# Antibody substitutions against an HMA domain-containing protein

Target, an HMA domain-containing protein from Bacteroidota: MCSNSINKSLKSIDFVDNVKPNIKTSTFEITFKPSAKVDFDQLKKKVEDAGFTVANFVAAINFNNIQAKTSQPVKVGDKTFYILNARDQNLNGNTEVRIVNKGFVSGKESKKITLATTSPARGVYNVTI

Starting antibody Fv, numbered sequentially along each chain: VH: QVQLQESGAEVMKPGASVKISCKATGYTFTNYLIEWMKQRPGGGLEYIGEIDPEDGDTYYNEKFKGKATFTADTSSNTAYMQLSSLTSEDSAVYYCAREQEGLRYWGQGTTLTVSS VL: DIELTQSPATLSVTPGDSVSLSCRASQSVSWSFHWYQQKSHEPPRLLIKYIRGLASGIPSRFSGSGSGTDFTLSINSVETEDFGMYFCGQLHGDLMTFGGGTKLEIK

The two are predicted to dock like this:
């Protein structure tokens, strides 16, 4: 099944600790090595290298008392997040974010989303919470 | 400013066909899909489907396959929905809309009355 | 197809009351879940995008919450202009579906 190909591709990444597939939902839960510099674009590329596309990419981000607004970027470590559905709110602790950059959602869905930055640098992500 | 302007109200006989237009202004027409909805008396909303004006690609809700046909004219920035073989069940208000993180922009609605 | 069931069908309140409207999905819904308001003789108006985001021009007394199959629209201190119909809507694959609506009316 295609699940095994994706699983092997993801496990080949040096910052990846474990990959837990769920065949019923066609999803992969990925854990990372401690203090690793995680690269979401590399994860996307490995799924693509296995012959598939990413349609739904969710990450758990640990925010440290960050004031978020829809139009303001939020920095966490080496990553910058633009939260498209934020209300003027404080973010503290682990929060799941869905990445909606081009290539992290379907091409059709990408046309239905207004990105805060249209050509984001590596490490810059448009997300929903 | 984004605006969707629909054609005016229609009164039709059963068995006829009608073509509803949706003229888009204030944005690049080929960059966004046009969504179509039906709203019956009593307020229920139904999704009919969508068209991508860039390449003419369409999706139809299974309930409306054979009933609705979408086209788009990029020279006039106008999307069209044709409804065929009209019955009294087709009497409703029809909306075009543009999806942008939800159905953000709506036409004013086109009322269709099918009566004999 | 994901069915959305809204409750109650009608909610009668006095201006100044705080209220919650429920939308329940027949199966898990992703982030493409939105709330709409519709006043008489008008097209629907987007209120809440992506479960909890406030749409442009919408007063802060409106908020959204929920996940999975259970979603809530809350109105803190209802104002007279808030009376009307409220719909939830979602996109799964290519198919949009809507709830049957909740009518918010003056008591």

All structures here were computer-generated, and the binding effects were predicted from them rather than measured.

## Mutant 1

The substitutions were heavy-chain Q100->H and light-chain K49->A/Y50->Q. Heavy-chain Q100 had hydrogen-bonded to target T114. Light-chain K49 had grazed target L84 and N85, while Y50 lay against target N85 and T128, with a backbone hydrogen bond to N85.

The mutant was predicted to be a much weaker binder than the starting design, which remained the running best. The antibody docked differently: its H100 and A49 made no stable contact, and its Q50 met target L115 and A116. Losing anchors on both chains may have caused the shift.

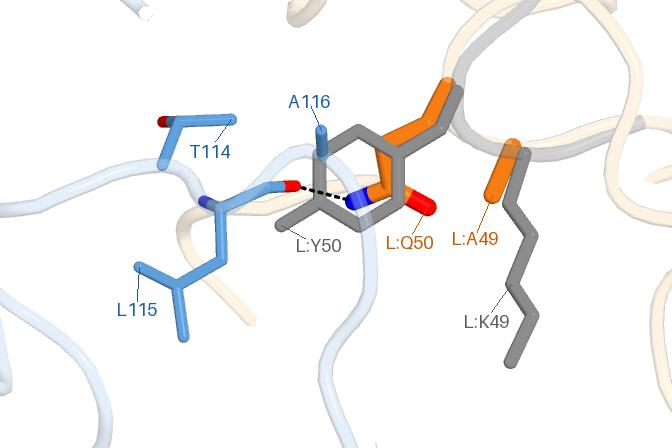
Light-chain Y50->Q/K49->A near target T114, L115 and A116, with old side chains gray, new ones orange and target residues blue. Throughout, dashed lines are the polar contacts of just the one model drawn; the text follows the consensus of the predictions, so the two can differ.

## Mutant 2

Light-chain G53->A added a methyl group in CDR-L2, where glycine had only brushed target N85.

Relative to the running best, this made a poorer predicted binder and was dropped. Light-chain A53 packed against target N85, and light-chain L54 reached target R87, but heavy-chain E101 lost its hydrogen bond to the target T114 backbone. That distant loss may have outweighed the local gains.

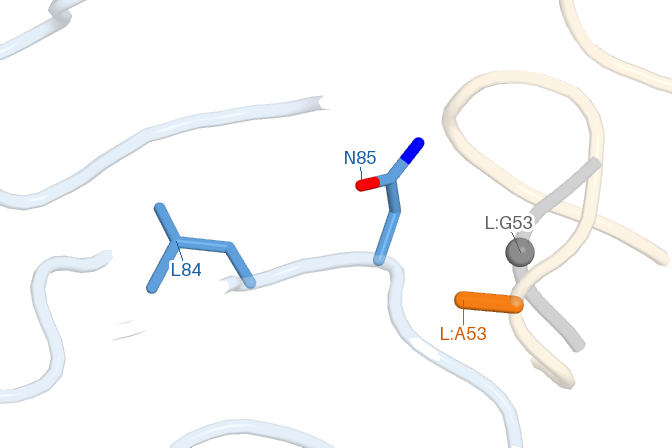
Light-chain G53->A beside target L84 and N85.

## Mutant 3

Heavy-chain E101->D shortened an acid in CDR-H3. The glutamate had rested on target I113 and T114, hydrogen-bonding to the T114 backbone and, through its own backbone, to that of target K112.

The model indicated a stronger interface, and this became the running best. Aspartate kept all those contacts and added a hydrogen bond to target T114, while light-chain R52 gained packing on target N85. The shorter side chain probably placed its carboxylate better for the threonine.

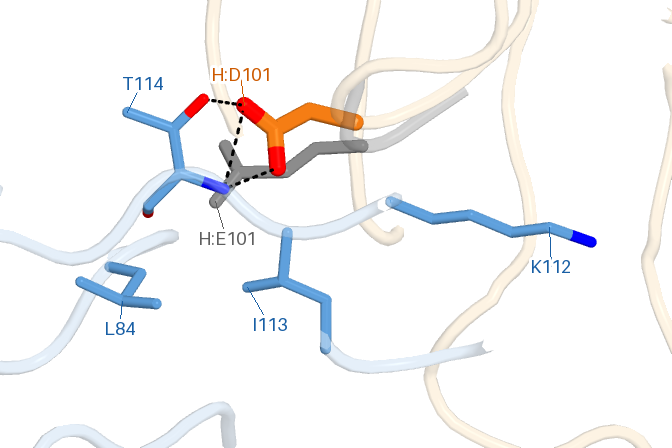
Heavy-chain E101->D with target L84, K112, I113 and T114.

## Mutant 4

Heavy-chain Y59->D came with light-chain W31->R/R52->L. Heavy-chain Y59 had skimmed target K108. Light-chain W31 had packed on target R98 and T128, and R52 had touched target N85 and hydrogen-bonded to the target I129 backbone.

The predicted effect was favorable, and all three were carried forward. Heavy-chain D59 formed a salt bridge with target K108. Light-chain R31 hydrogen-bonded to the backbones of target E96 and T128 and lay along T128 and I129, while light-chain L52 packed on target I129. Each pairing made chemical sense, but their contributions could not be separated.

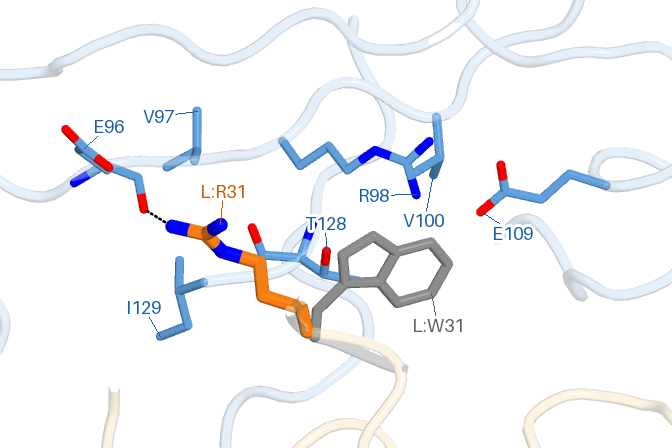
Light-chain W31->R among target E96, R98, T128 and I129.

## Mutant 5

Light-chain R31->W/L52->R/G53->A combined two reversions with the earlier alanine. R31 had bonded to the target E96 and T128 backbones, L52 had rested on target I129, and G53 had brushed target N85.

Predicted affinity fell, so the running best stood. Light-chain W31 packed on target R98, I113 and T128, R52 regained its old contacts, and A53 met target N85. Light-chain Y50 slipped off target T128. Tryptophan's failure to replace arginine's hydrogen bonds may have mattered, though the alanine had already been unfavorable alone.

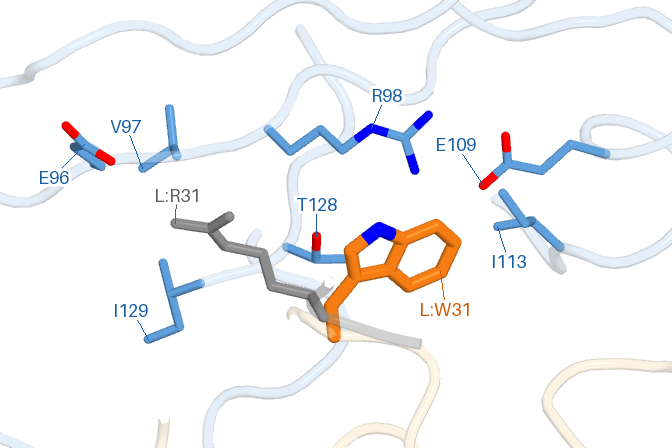
Light-chain R31->W near target E96, R98, I113 and T128.

## Mutant 6

Heavy-chain D101->E, at the contact with target K112 through T114, was joined by light-chain R31->Y/L52->R, whose old residues had engaged target E96, T128 and I129.

This variant was predicted to bind far more weakly and was discarded. No reliable docking emerged, so there were no contacts to interpret. It had undone an isolated gain while also disturbing the light-chain patch, which may have been too much at once.

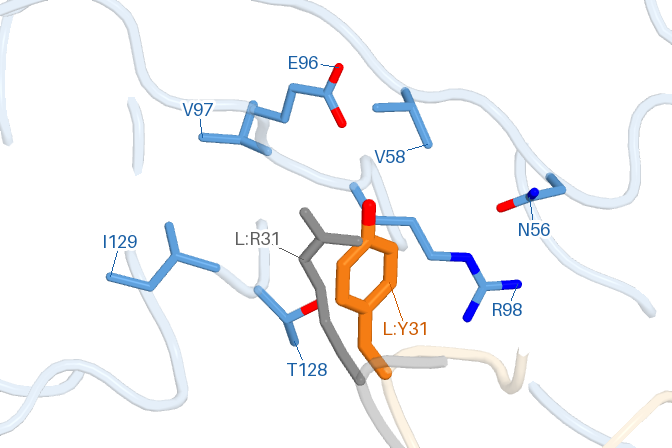
Light-chain R31->Y with target E96, R98, T128 and I129.

## Mutant 7

Heavy-chain L33->F accompanied light-chain R31->K/G53->L. Heavy-chain L33 had packed on target K108 and K111. Light-chain R31 had bonded to the target E96 and T128 backbones, and G53 had scarcely reached target N85.

Together they made a better predicted binder, the new running best. Heavy-chain F33 extended its packing to target K112. Light-chain K31 formed a salt bridge with target E96 and lay against R98, T128 and I129, while light-chain L53 covered target T70 and N85. Heavy-chain Q100 also gained target K112, and light-chain S30 gained target R98. Broader packing and the new charge pair plausibly helped, though no substitution could take sole credit.

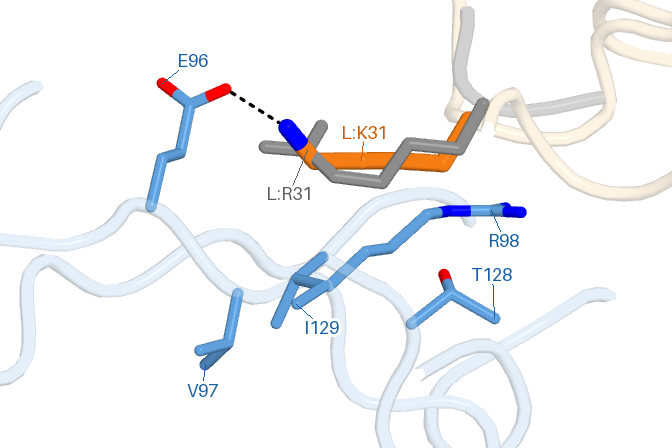
Light-chain R31->K beside target E96, R98, T128 and I129.

## Mutant 8

Heavy-chain D52->N was paired with light-chain Y50->T/I51->D. Heavy-chain D52 had formed a salt bridge with target K111. Light-chain Y50 had contacted target N85 and T128, and I51 had grazed target I129.

The modelled interface weakened sharply, and none was kept. Heavy-chain N52 merely packed on target K111. Light-chain T50 had no lasting contact, and K31 lost its bridge to target E96. Light-chain D51 bonded to target N85 and R87, but apparently could not make up for the missing ring and charge pairs.

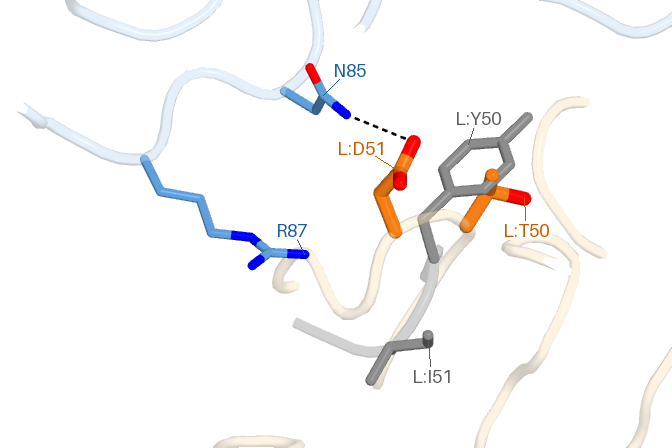
Light-chain Y50->T/I51->D near target N85 and R87.

## Mutant 9

Heavy-chain N31->D/E99->S came with light-chain L52->R. Heavy-chain N31 had been at the edge of target K111 and E99 against target K112, while light-chain L52 had rested on target I129.

The computed effect was strongly unfavorable, leaving the running best unchanged. In a different binding orientation, heavy-chain D31 stayed marginal, S99 bonded to the target K111 backbone, and light-chain R52 engaged target T70 and D88. Removing an acid beside the target's lysines, or giving arginine a new partner, could have driven the rearrangement.

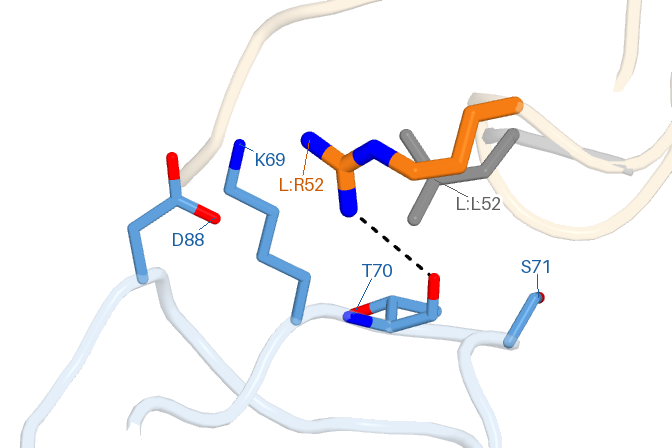
Light-chain L52->R with target K69, T70, S71 and D88.

## Mutant 10

Light-chain K31->Y replaced the lysine that bridged to target E96 and packed on target R98, T128 and I129.

Predicted affinity dropped steeply, and lysine stayed. The tyrosine hydrogen-bonded to target E109 and lay on I113 and T128. Light-chain S30 lost target R98, light-chain Y50 lost its bond to target N85, and heavy-chain Q100 lost target K112. This single substitution suggested that a flexible cation suited the site better than a ring, which seemed to unsettle other contacts too.

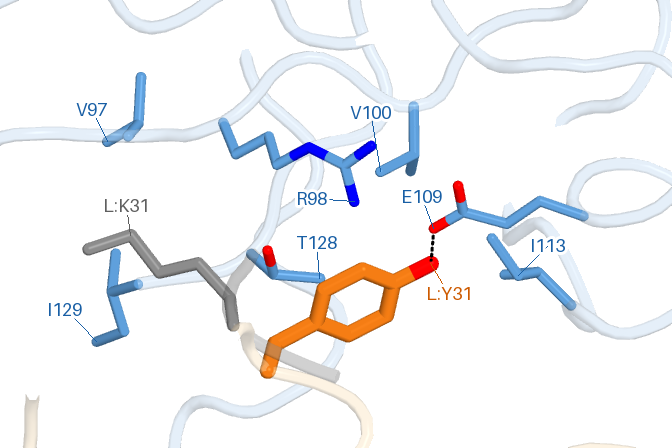
Light-chain K31->Y among target R98, E109, I113 and T128.

## Mutant 11

Heavy-chain D57->T removed a CDR-H2 acid that had lightly touched target K108.

The variant was predicted to bind about as well as the running best and was not adopted. Threonine made no persistent contact. Target K108 already had heavy-chain E50 and D59 as partners, so this peripheral acid was probably dispensable.

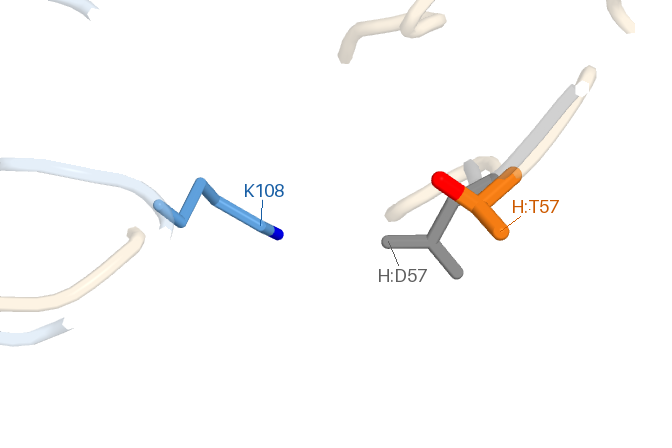
Heavy-chain D57->T near target K108.

## Mutant 12

Heavy-chain Y32->R/D101->S was combined with light-chain L52->H. Heavy-chain Y32 had skimmed target K111, D101 had gripped target K112 through T114, and light-chain L52 had packed on target I129.

These made a far poorer predicted binder and were rejected. Heavy-chain R32 remained peripheral. S101 kept the bonds to the target backbone but lost the packing and the extra T114 bond. Light-chain H52 moved to target R87, and light-chain K31 lost its bridge to target E96. Both chains appeared to have loosened their hold.

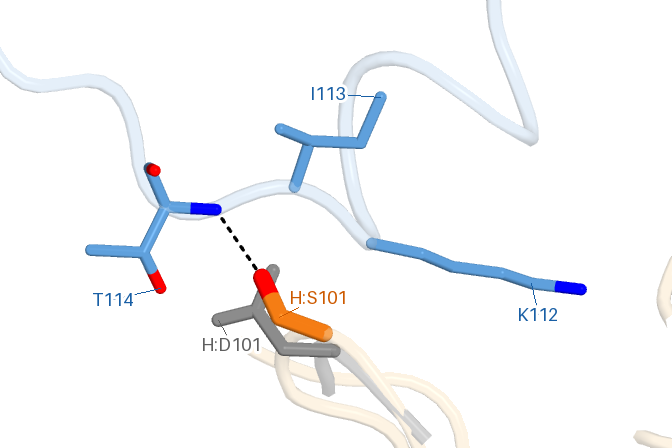
Heavy-chain D101->S with target K112, I113 and T114.

## Mutant 13

Heavy-chain D101->L came with light-chain I51->T/L95->T. Heavy-chain D101 had hydrogen-bonded to target K112 and T114. Light-chain I51 had grazed target I129, and L95 had no regular contact.

The model pointed to a much weaker interface, so the running best stood. It found no dependable binding arrangement. Leucine's side chain cannot accept hydrogen bonds, making heavy-chain 101 the likeliest cause, although it was not isolated.

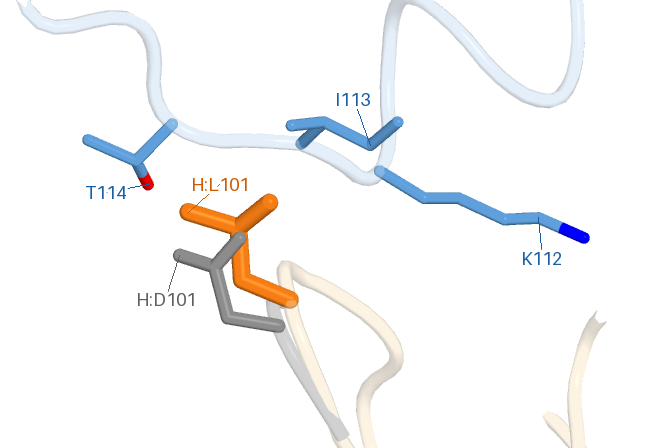
Heavy-chain D101->L near target K112, I113 and T114.

## Mutant 14

Heavy-chain D52->E accompanied light-chain S32->G/D94->E. Heavy-chain D52 had bridged to target K111. Light-chain S32 had brushed target R98 and E109, and D94 had brushed target K108.

The predicted effect was roughly neutral, and nothing was carried forward. Heavy-chain E52 preserved the bridge to target K111, though neighboring E54 lost its own. Light-chain G32 made no stable contact and E94 stayed marginal. The flexible target lysine seemed to accept either acid length.

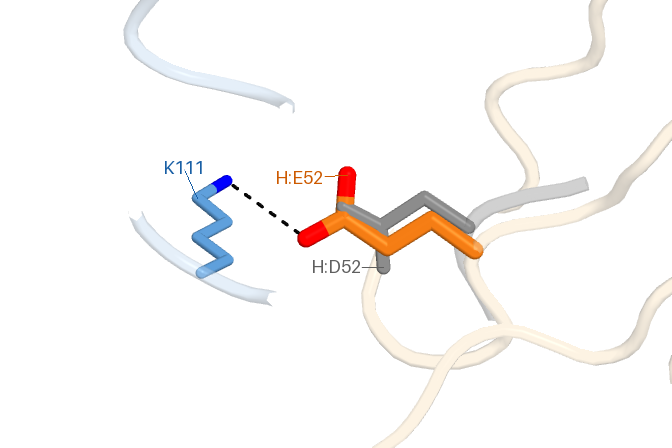
Heavy-chain D52->E beside target K111.

## Mutant 15

Heavy-chain F33->N replaced the ring lying against target K108, K111 and K112.

Predicted affinity was about the same, and phenylalanine was retained. Asparagine hydrogen-bonded to target K111, while heavy-chain E50 and E54 lost bridges to target K108 and K111, respectively. Light-chain S32, L91 and D94 gained contacts with target R98, E109 and S106. Gains and losses apparently balanced, so the ring was not essential.

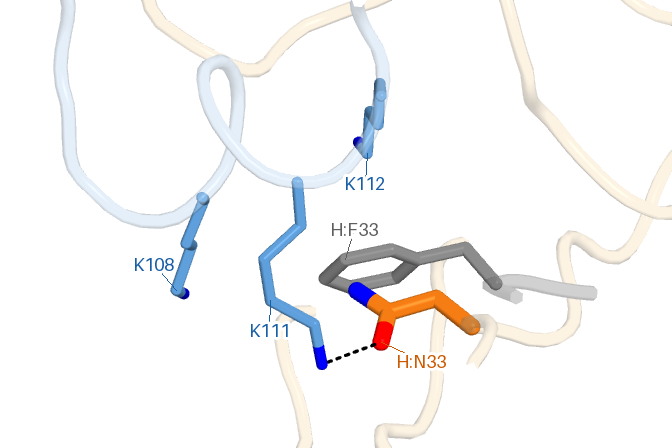
Heavy-chain F33->N with target K108, K111 and K112.

## Mutant 16

Heavy-chain Q100->P/D101->Y was joined by light-chain D94->N. Both heavy-chain residues had contacted target K112 and T114, whereas light-chain D94 had only grazed target K108.

This was predicted to be a far weaker binder and was set aside. Its placement on the target was too uncertain to read. Proline's rigidity and tyrosine's bulk may have disrupted the CDR-H3 hydrogen bonds.

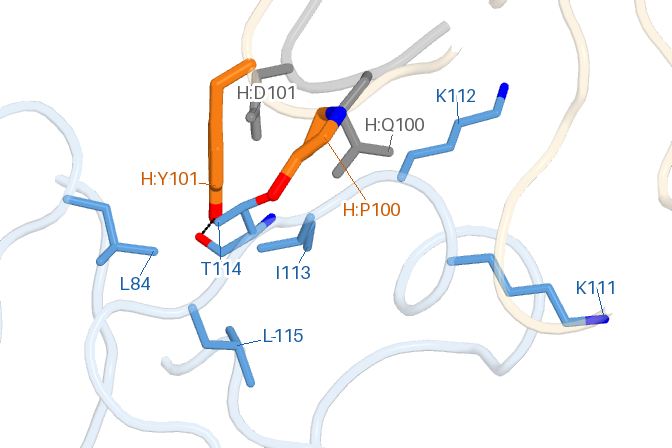
Heavy-chain D101->Y/Q100->P near target K112, I113 and T114.

## Mutant 17

Light-chain D94->E lengthened the CDR-L3 acid at the fringe of target K108.

It made an essentially equivalent predicted binder, so aspartate stayed. Glutamate packed against target K108 without forming a salt bridge, which probably added little.

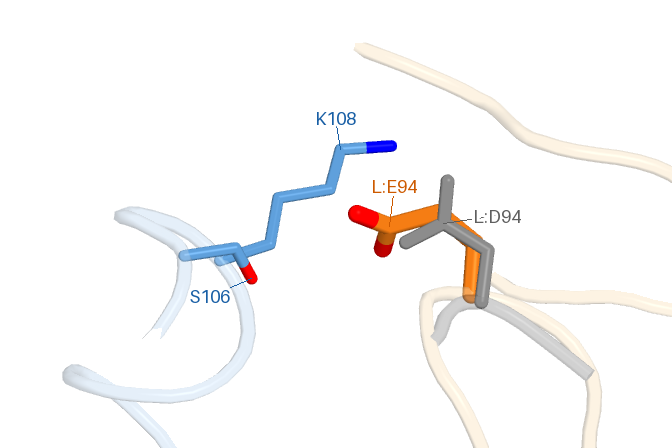
Light-chain D94->E beside target S106 and K108.

## What the target wants from a binder

The overall best was mutant 7, with a confidently modelled interface and far better predicted binding than the start. It carried heavy-chain L33->F/Y59->D/E101->D and light-chain W31->K/R52->L/G53->L.

Final sequence: VH: QVQLQESGAEVMKPGASVKISCKATGYTFTNYFIEWMKQRPGGGLEYIGEIDPEDGDTDYNEKFKGKATFTADTSSNTAYMQLSSLTSEDSAVYYCAREQDGLRYWGQGTTLTVSS VL: DIELTQSPATLSVTPGDSVSLSCRASQSVSKSFHWYQQKSHEPPRLLIKYILLLASGIPSRFSGSGSGTDFTLSINSVETEDFGMYFCGQLHGDLMTFGGGTKLEIK

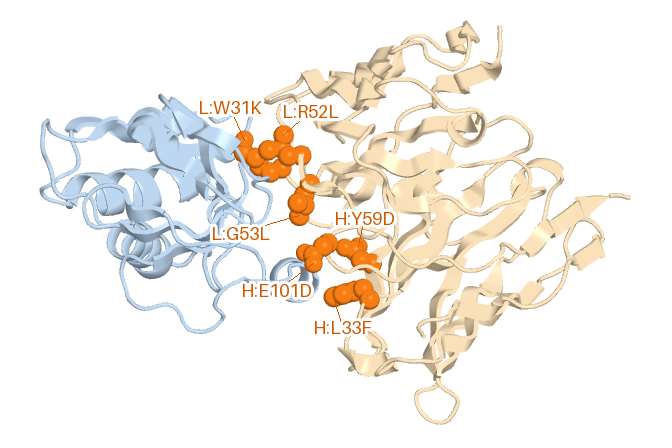
The final complex, with the target pale blue, the antibody pale orange and side chains differing from the start as orange spheres.

The predictions favored acids around the target's helical lysines: heavy-chain E50 and D59 for target K108, D52 and E54 for target K111, and E35 and E50 for target K112. At heavy-chain 101 they favored a short acid, hydrogen-bonding to target T114 alongside heavy-chain Q100. Aspartate over glutamate there was the only gain shown by a single substitution.

On the light chain, they favored a flexible cation at 31 facing target E96, and tyrosine at 50 against target N85 and T128. Leucines at 52 and 53 covered target I129, T70 and N85, though both arrived in combinations. Heavy-chain 33 and 57 and light-chain 94 tolerated the alternatives tried in the running best of mutant 7.

The clearest things to avoid were tyrosine at light-chain 31 and alanine at light-chain 53, each unfavorable alone. Every mutant that replaced heavy-chain D101, light-chain Y50 or light-chain L52 was also predicted to bind worse, though always with other substitutions present.